An asparagine near the end of a helix, just ahead of two methionines, sits at the heart of this site on a helix-turn-helix protein from Romboutsia.

Target sequence: MGLRILKSKRALFGLTQVKVANMMGMNTKTYNLKENGRVDFSLEEVVKISKVLNLNIKEVNEIFLNLDIEN

Starting antibody Fv: VH: QVQLVQSGAEVKKPGASVKVSCKASGYTFTYYGISWVRQAPGQGLEWMGWIGPLFGTTSYNQKLQGRVTMTTDTSTSTAYMELRSLRSDDTAVYYCARSSDESVGIFEYWGQGTLVTVSS VL: DIVMTQSPDSLAVSLGERATINCKSSQSLFDEDLNINDLTWYQQKPGQPPKLLIYWADTRASGVPDRFSGSGSGTDFTLTISSLQAEDVAVYYCQSDYDDPYTFGQGTKLEIK

A model of the two together, with the target as the first chain:
Amino acid sequence: MGLRILKSKRALFGLTQVKVANMMGMNTKTYNLKENGRVDFSLEEVVKISKVLNLNIKEVNEIFLNLDIEN
Amino acid sequence: QVQLVQSGAEVKKPGASVKVSCKASGYTFTYYGISWVRQAPGQGLEWMGWIGPLFGTTSYNQKLQGRVTMTTDTSTSTAYMELRSLRSDDTAVYYCARSSDESVGIFEYWGQGTLVTVSS
Amino acid sequence: DIVMTQSPDSLAVSLGERATINCKSSQSLFDEDLNINDLTWYQQKPGQPPKLLIYWADTRASGVPDRFSGSGSGTDFTLTISSLQAEDVAVYYCQSDYDDPYTFGQGTKLEIK
């Protein structure tokens, strides 16, 4: 669910999975598995990908955390 | 044009360390990982590891048993590979290679190679 | 680690004839999500770095002549040179791009008969 948002954000910036994997320092297959929800992102990886995709806290919550937080 | 220019040949004694540089140009350095691949005389290719320059994230070939360190300097677009505790079987040509747009593990551009000779 | 095994170790072919080099991986290189095989071919001439020839088992890299083609799937792959030229004398390597460590075959030396 939230990973569909992640995929959309990546595509919006014109970045392929390979480009993001390069920037993250991650194997292409590993990144694909994480983006498709087969393997979890670590917290360190969430921080890195947030910098790559310029995600704010609200977007991080929508994609990864799904916490019920009111403004 | 994408170019990878490596430092010159080195002669070392067993037990020493060597640090090879790879200066990249013609592309945005932080967008592509750098692998290091070596080739002993008359032998095949051995992948040593790679580094993602944006965060400095590395993955090393376990066969090197922690003797390798890869770093980057993004201000000079330069990757470095240091191999410690050199042995005679570390004599090889050392290449840096840039990943392709198609996969991290496809090596599209290669440096000219750096011969490292380890002899007593 | 994925073991890549090439055959033959060396090959002599007459100018203008077909050269065939085989590569076998110890496990499948097929990526079901992308419908590609993570198999790459390189050419290396004496004193030079490797040069990318074929990626995804069958896709020629930019600038590679049409006489080079790749085929195969899963664990069995083939590099074919349809009409050997003198400049094709080199060592050819297959490589797994499936996962790190990225491993190479032992190489196949191609010579003019």

Every structure and every effect on binding here is a computational prediction, and none has been measured. Antibody residues carry H: (heavy) or L: (light) and are numbered sequentially along each chain; target residues have no prefix. Each trial modifies the template, the best design so far, and is compared with it.

## Trial 1: H:W50

What does W to Q at position H:50, in CDR-H2, do?

It ranks better and becomes the template. Tryptophan lies against G25 and M26, whereas glutamine only brushes G25 and N27. A smaller, polar side chain may suit the exposed backbone of this target loop.

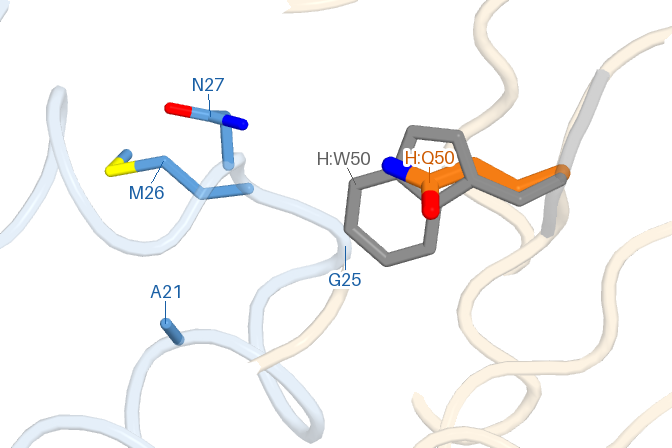
W to Q at position H:50 near G25, M26 and N27, with the old side chain gray, the new one orange and target residues blue. In every panel, a dashed line is a polar contact in that particular model; the text counts only contacts that most of the models share.

## Trial 2: H:F55

How does F to V at position H:55, in CDR-H2, fare?

The variant underperforms in silico and is dropped. Phenylalanine touches M23, M24, K48, K51 and V52, a patch of hydrophobic side chains and lysine stems. The variant cannot be placed reliably, but valine is probably too short to cover that surface.

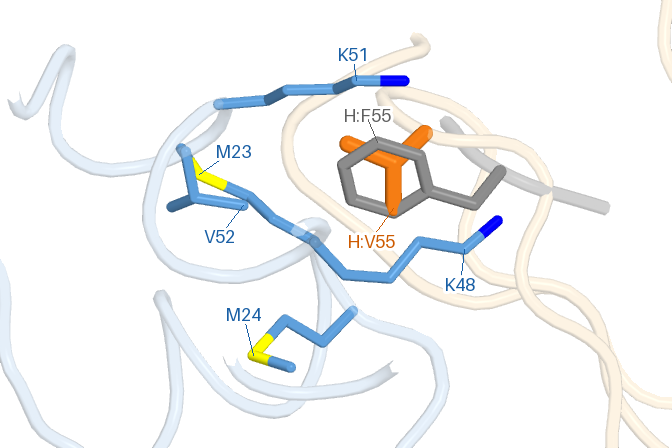
F to V at position H:55, with M23, M24, K48, K51 and V52.

## Trial 3: L:Y102

What follows from Y to W at position L:102, in CDR-L3?

A far weaker binder is expected, so the template stays. Tyrosine hydrogen-bonds to N27. Tryptophan is bulkier and lacks the hydroxyl, either of which could matter, though the variant's pose is too uncertain to tell.

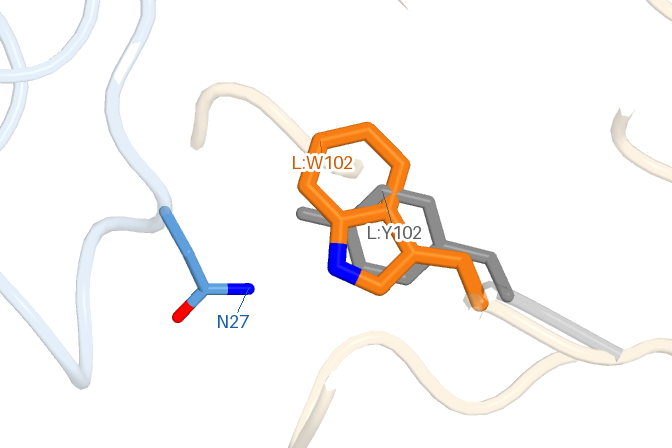
Y to W at position L:102, with N27.

## Trial 4: H:G33

Does G to S at position H:33, in CDR-H1, help or hurt?

It is predicted to boost binding and is kept. Serine retains glycine's backbone hydrogen bond to N22 and adds a bond to that residue's backbone. Nearby, H:Q50 now bonds to the backbone of G25, and the backbone of H:S100 to N22. This richer polar network plausibly explains the gain.

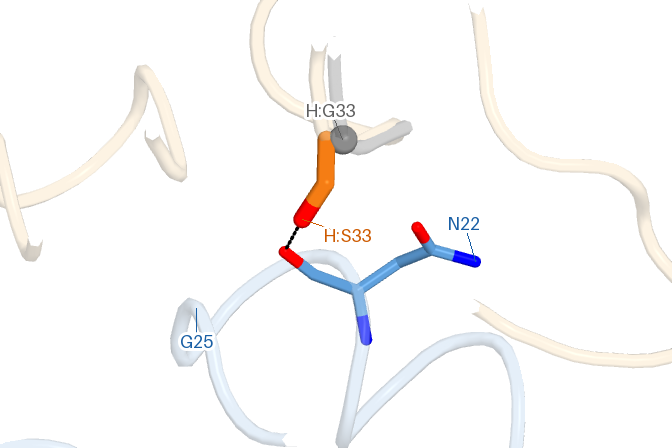
G to S at position H:33, with N22 and G25.

## Trial 5: H:Y31

What happens with Y to E at position H:31, in CDR-H1?

The variant outperforms the template in silico and succeeds it. Tyrosine's contact with M23 gives way to a salt bridge with K19. Pairing with the lysine's positive charge appears more valuable here than resting a ring on methionine.

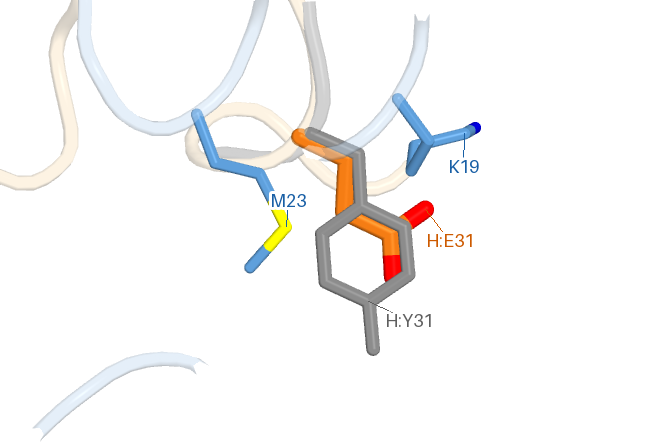
Y to E at position H:31, with K19 and M23.

## Trial 6: L:D33

Where does D to S at position L:33, in CDR-L1, rank?

It ranks about level and is not adopted. A salt bridge with R38 is exchanged for a hydrogen bond to N32, and H:S100 loses its backbone bond to N22. Either the new bond compensates or the salt bridge may contribute little.

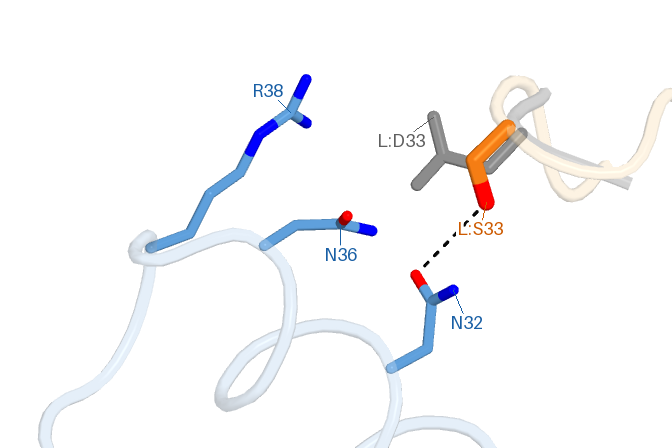
D to S at position L:33, with N32, N36 and R38.

## Trial 7: H:Q50, H:S99 and L:D33

What comes of combining Q to W at position H:50, S to N at position H:99 in CDR-H3, and D to Y at position L:33?

The combination ranks far worse and is discarded. Tryptophan touches G25 without glutamine's hydrogen bond, asparagine bonds to N22 where serine only grazes it, and tyrosine trades the R38 salt bridge for contact with target L33 and R38. Elsewhere, H:E31 gains contact with M23, but H:Y32 and H:D101 lose their polar links to K19, and H:S100 its bond to N22. Trial 1 makes tryptophan a suspect, though no replacement is isolated here.

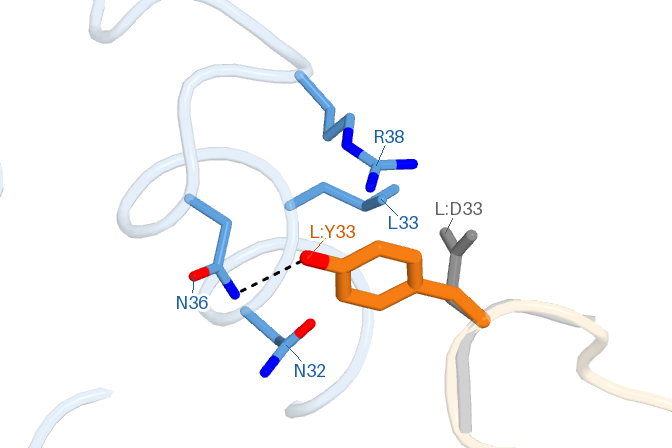
D to Y at position L:33 near target N32, L33 and R38, with the old binder laid onto the new pose.

## Trial 8: H:L54

What is the effect of L to W at position H:54, in CDR-H2?

It is predicted to diminish binding sharply, so leucine stays. Both side chains rest on M23, while N22 gains a hydrogen bond from H:S33 and loses that from H:S100. These contacts do not explain so large a drop; the indole may simply be too bulky.

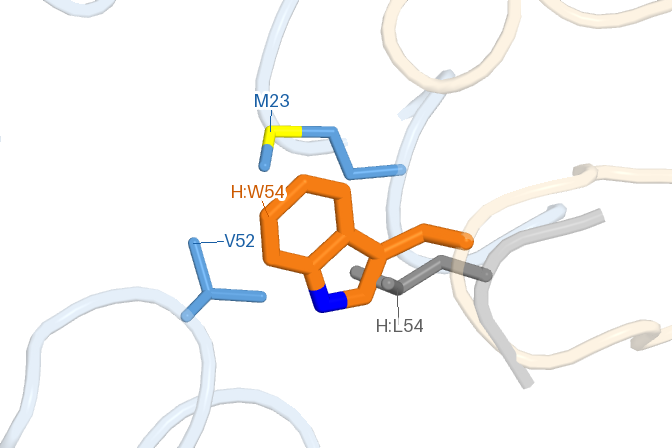
L to W at position H:54, with M23 and V52.

## Trial 9: H:G52, L:D33 and L:I36

How does G to A at position H:52, in CDR-H2, fare alongside D to Y at position L:33 and I to R at position L:36, both in CDR-L1?

This variant is expected to be a stronger binder, and all three replacements carry forward. Alanine extends glycine's light contact with N22 and G25 to M23 and M24. Tyrosine gives up the R38 salt bridge to lie against target L33 and R38, and arginine just reaches T28, where isoleucine has no steady partner. L:L34 also settles against N32, while the H:S100 bond to N22 and the L:D31 salt bridge with K29 disappear. Broader surface contact may outweigh those losses, but the credit cannot be divided.

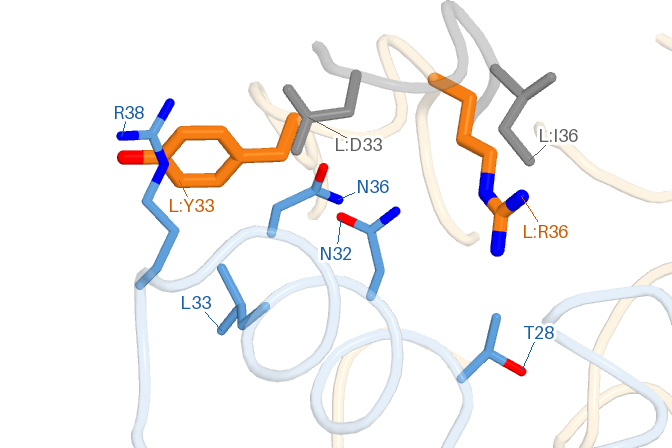
D to Y at position L:33 and I to R at position L:36, with target T28, N32, L33 and R38.

## Trial 10: H:V104

Does V to N at position H:104, in CDR-H3, help or hurt?

It underperforms heavily in silico and is rejected. Valine nestles against A21, N22 and N27, with its backbone bonded to T28. Asparagine keeps that bond and adds others to M26 and T28, but leaves A21 and N22, and neighboring hydrogen bonds rearrange. The new bonds apparently cannot make up for a snug nonpolar fit.

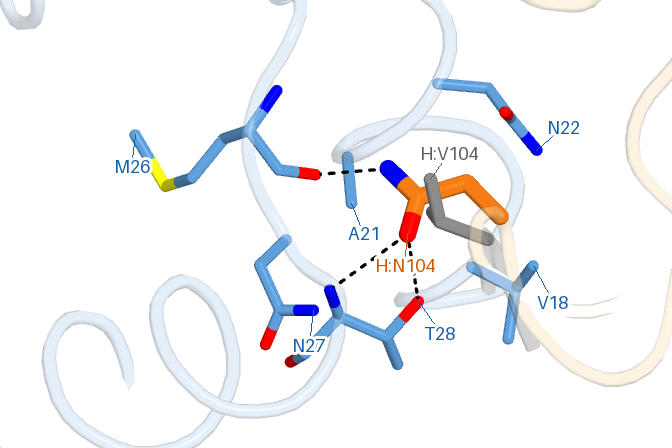
V to N at position H:104, with A21, N22, M26, N27 and T28.

## Trial 11: H:S103

What does S to I at position H:103, in CDR-H3, do?

It ranks far worse, and serine is retained. Serine hydrogen-bonds to T28, whereas isoleucine only skims V18 and T28. L:D100 also loses its bond to N27, and H:S33 shifts its bonding on N22. The missing hydroxyl is a likely cause, perhaps along with the added bulk.

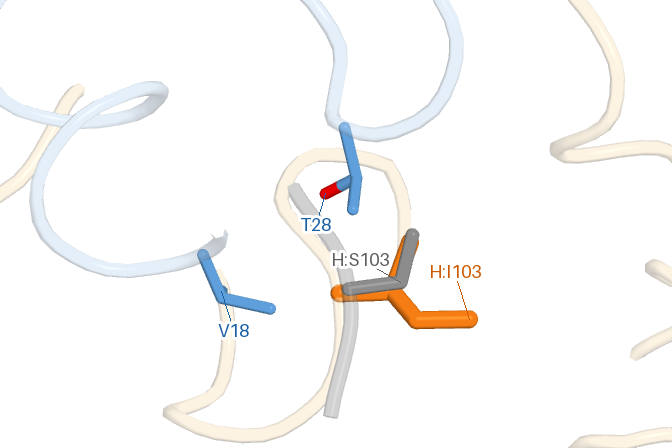
S to I at position H:103, with V18 and T28.

## Trial 12: H:E102

What follows from E to R at position H:102, in CDR-H3?

Predicted binding is essentially unchanged, and the template stands. Either side chain makes only glancing contact with V18, which is probably why reversing the charge matters so little.

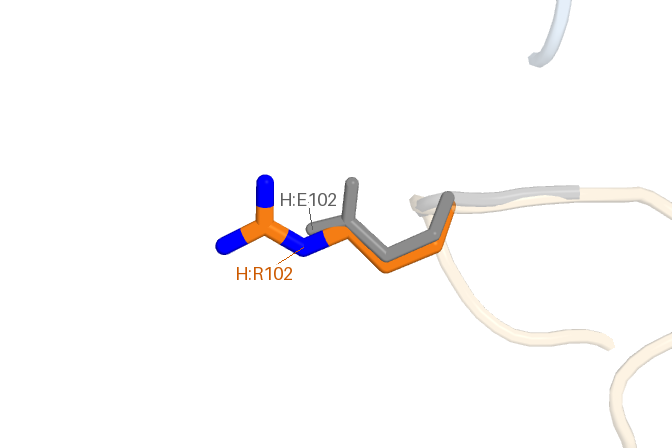
E to R at position H:102, with no target residue close enough to be drawn.

## Trial 13: L:Y98

Where does Y to F at position L:98, in CDR-L3, rank?

It ranks about the same, so tyrosine remains. Both rings lean on K29, suggesting that the hydroxyl is dispensable.

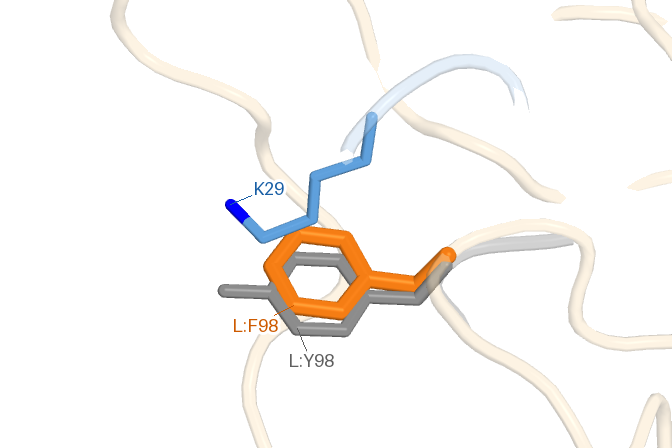
Y to F at position L:98, with K29.

## Trial 14: H:Y32, H:A52 and L:D100

What comes of combining Y to G at position H:32 (CDR-H1), A to L at position H:52 (CDR-H2) and D to G at position L:100 (CDR-L3)?

The result is expected to be a far weaker binder and is set aside. In the template, tyrosine lies against K19, alanine sits close to N22 through G25, and aspartate bonds to N27. The variant has no dependable pose. The glycines may remove useful contacts and leucine may crowd the target, but these effects cannot be separated.

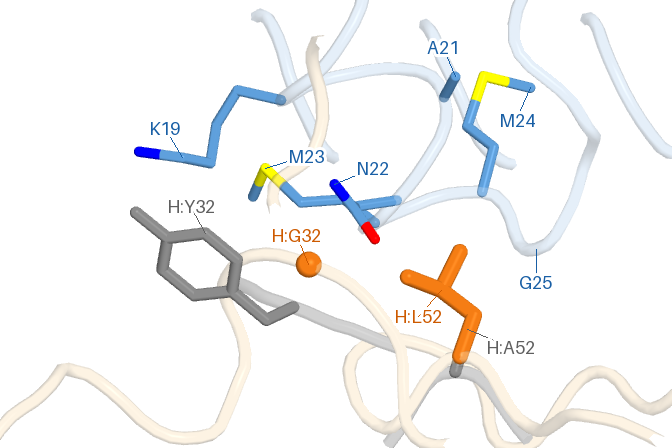
A to L at position H:52 and Y to G at position H:32 near K19 and A21 through G25, with the variant laid onto the earlier design's pose.

## Trial 15: H:S99

How does S to N at position H:99, in CDR-H3, fare alone?

It outperforms the template in silico and is kept. Both side chains hydrogen-bond to N22, but now H:Y32 also touches N22 and L:D31 meets K29. At N27, bonds from L:D99 and L:D100 vanish, and L:Y102 switches from packing to hydrogen bonding. The longer amide may seat the surrounding loops more favorably. The drop in trial 7 therefore probably reflects the accompanying replacements or the different template.

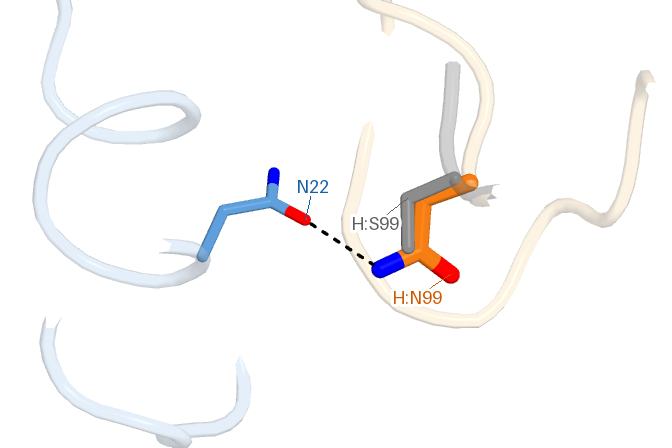
S to N at position H:99, with N22.

## The resulting design

The trial 15 design is the overall best, ranking far better than the start, with a confidently predicted interface. Its new residues are H:E31, H:S33, H:Q50, H:A52, H:N99, L:Y33 and L:R36.

Final sequence: VH: QVQLVQSGAEVKKPGASVKVSCKASGYTFTEYSISWVRQAPGQGLEWMGQIAPLFGTTSYNQKLQGRVTMTTDTSTSTAYMELRSLRSDDTAVYYCARNSDESVGIFEYWGQGTLVTVSS VL: DIVMTQSPDSLAVSLGERATINCKSSQSLFDEYLNRNDLTWYQQKPGQPPKLLIYWADTRASGVPDRFSGSGSGTDFTLTISSLQAEDVAVYYCQSDYDDPYTFGQGTKLEIK

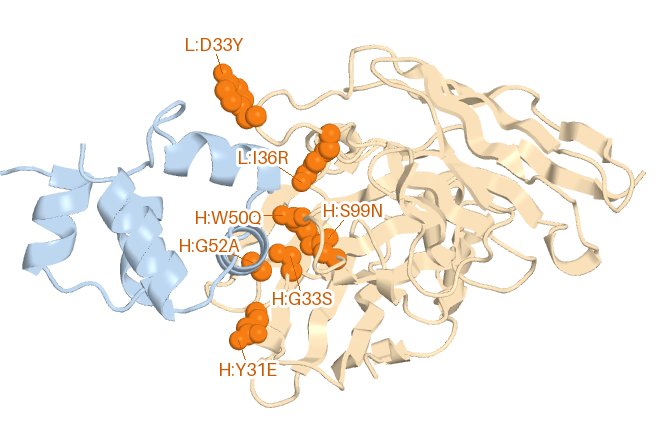
The whole final complex, with the target pale blue, the binder pale orange and side chains that differ from the start as orange spheres.

## What this target wants

At the center, the predictions favor compact hydrogen-bonding side chains: H:S33 and H:N99 for N22, H:Q50 for the G25 backbone, and H:S103 for T28. They also favor an acid at H:31, facing K19, and tyrosine at L:102, facing N27.

Around that network, they favor well-sized nonpolar surfaces: H:V104 against A21 and N22, H:L54 on M23, and H:F55 across K48, K51 and V52. Either tyrosine or phenylalanine serves at L:98, beside K29. Tyrosine at L:33 covers target L33 and R38, though it is supported only together with H:A52 and L:R36.

The predictions argue against tryptophan at H:50, H:54 or L:102, shrinking H:F55 to valine, a polar amide at H:104, and a bulkier hydrophobic side chain at H:103.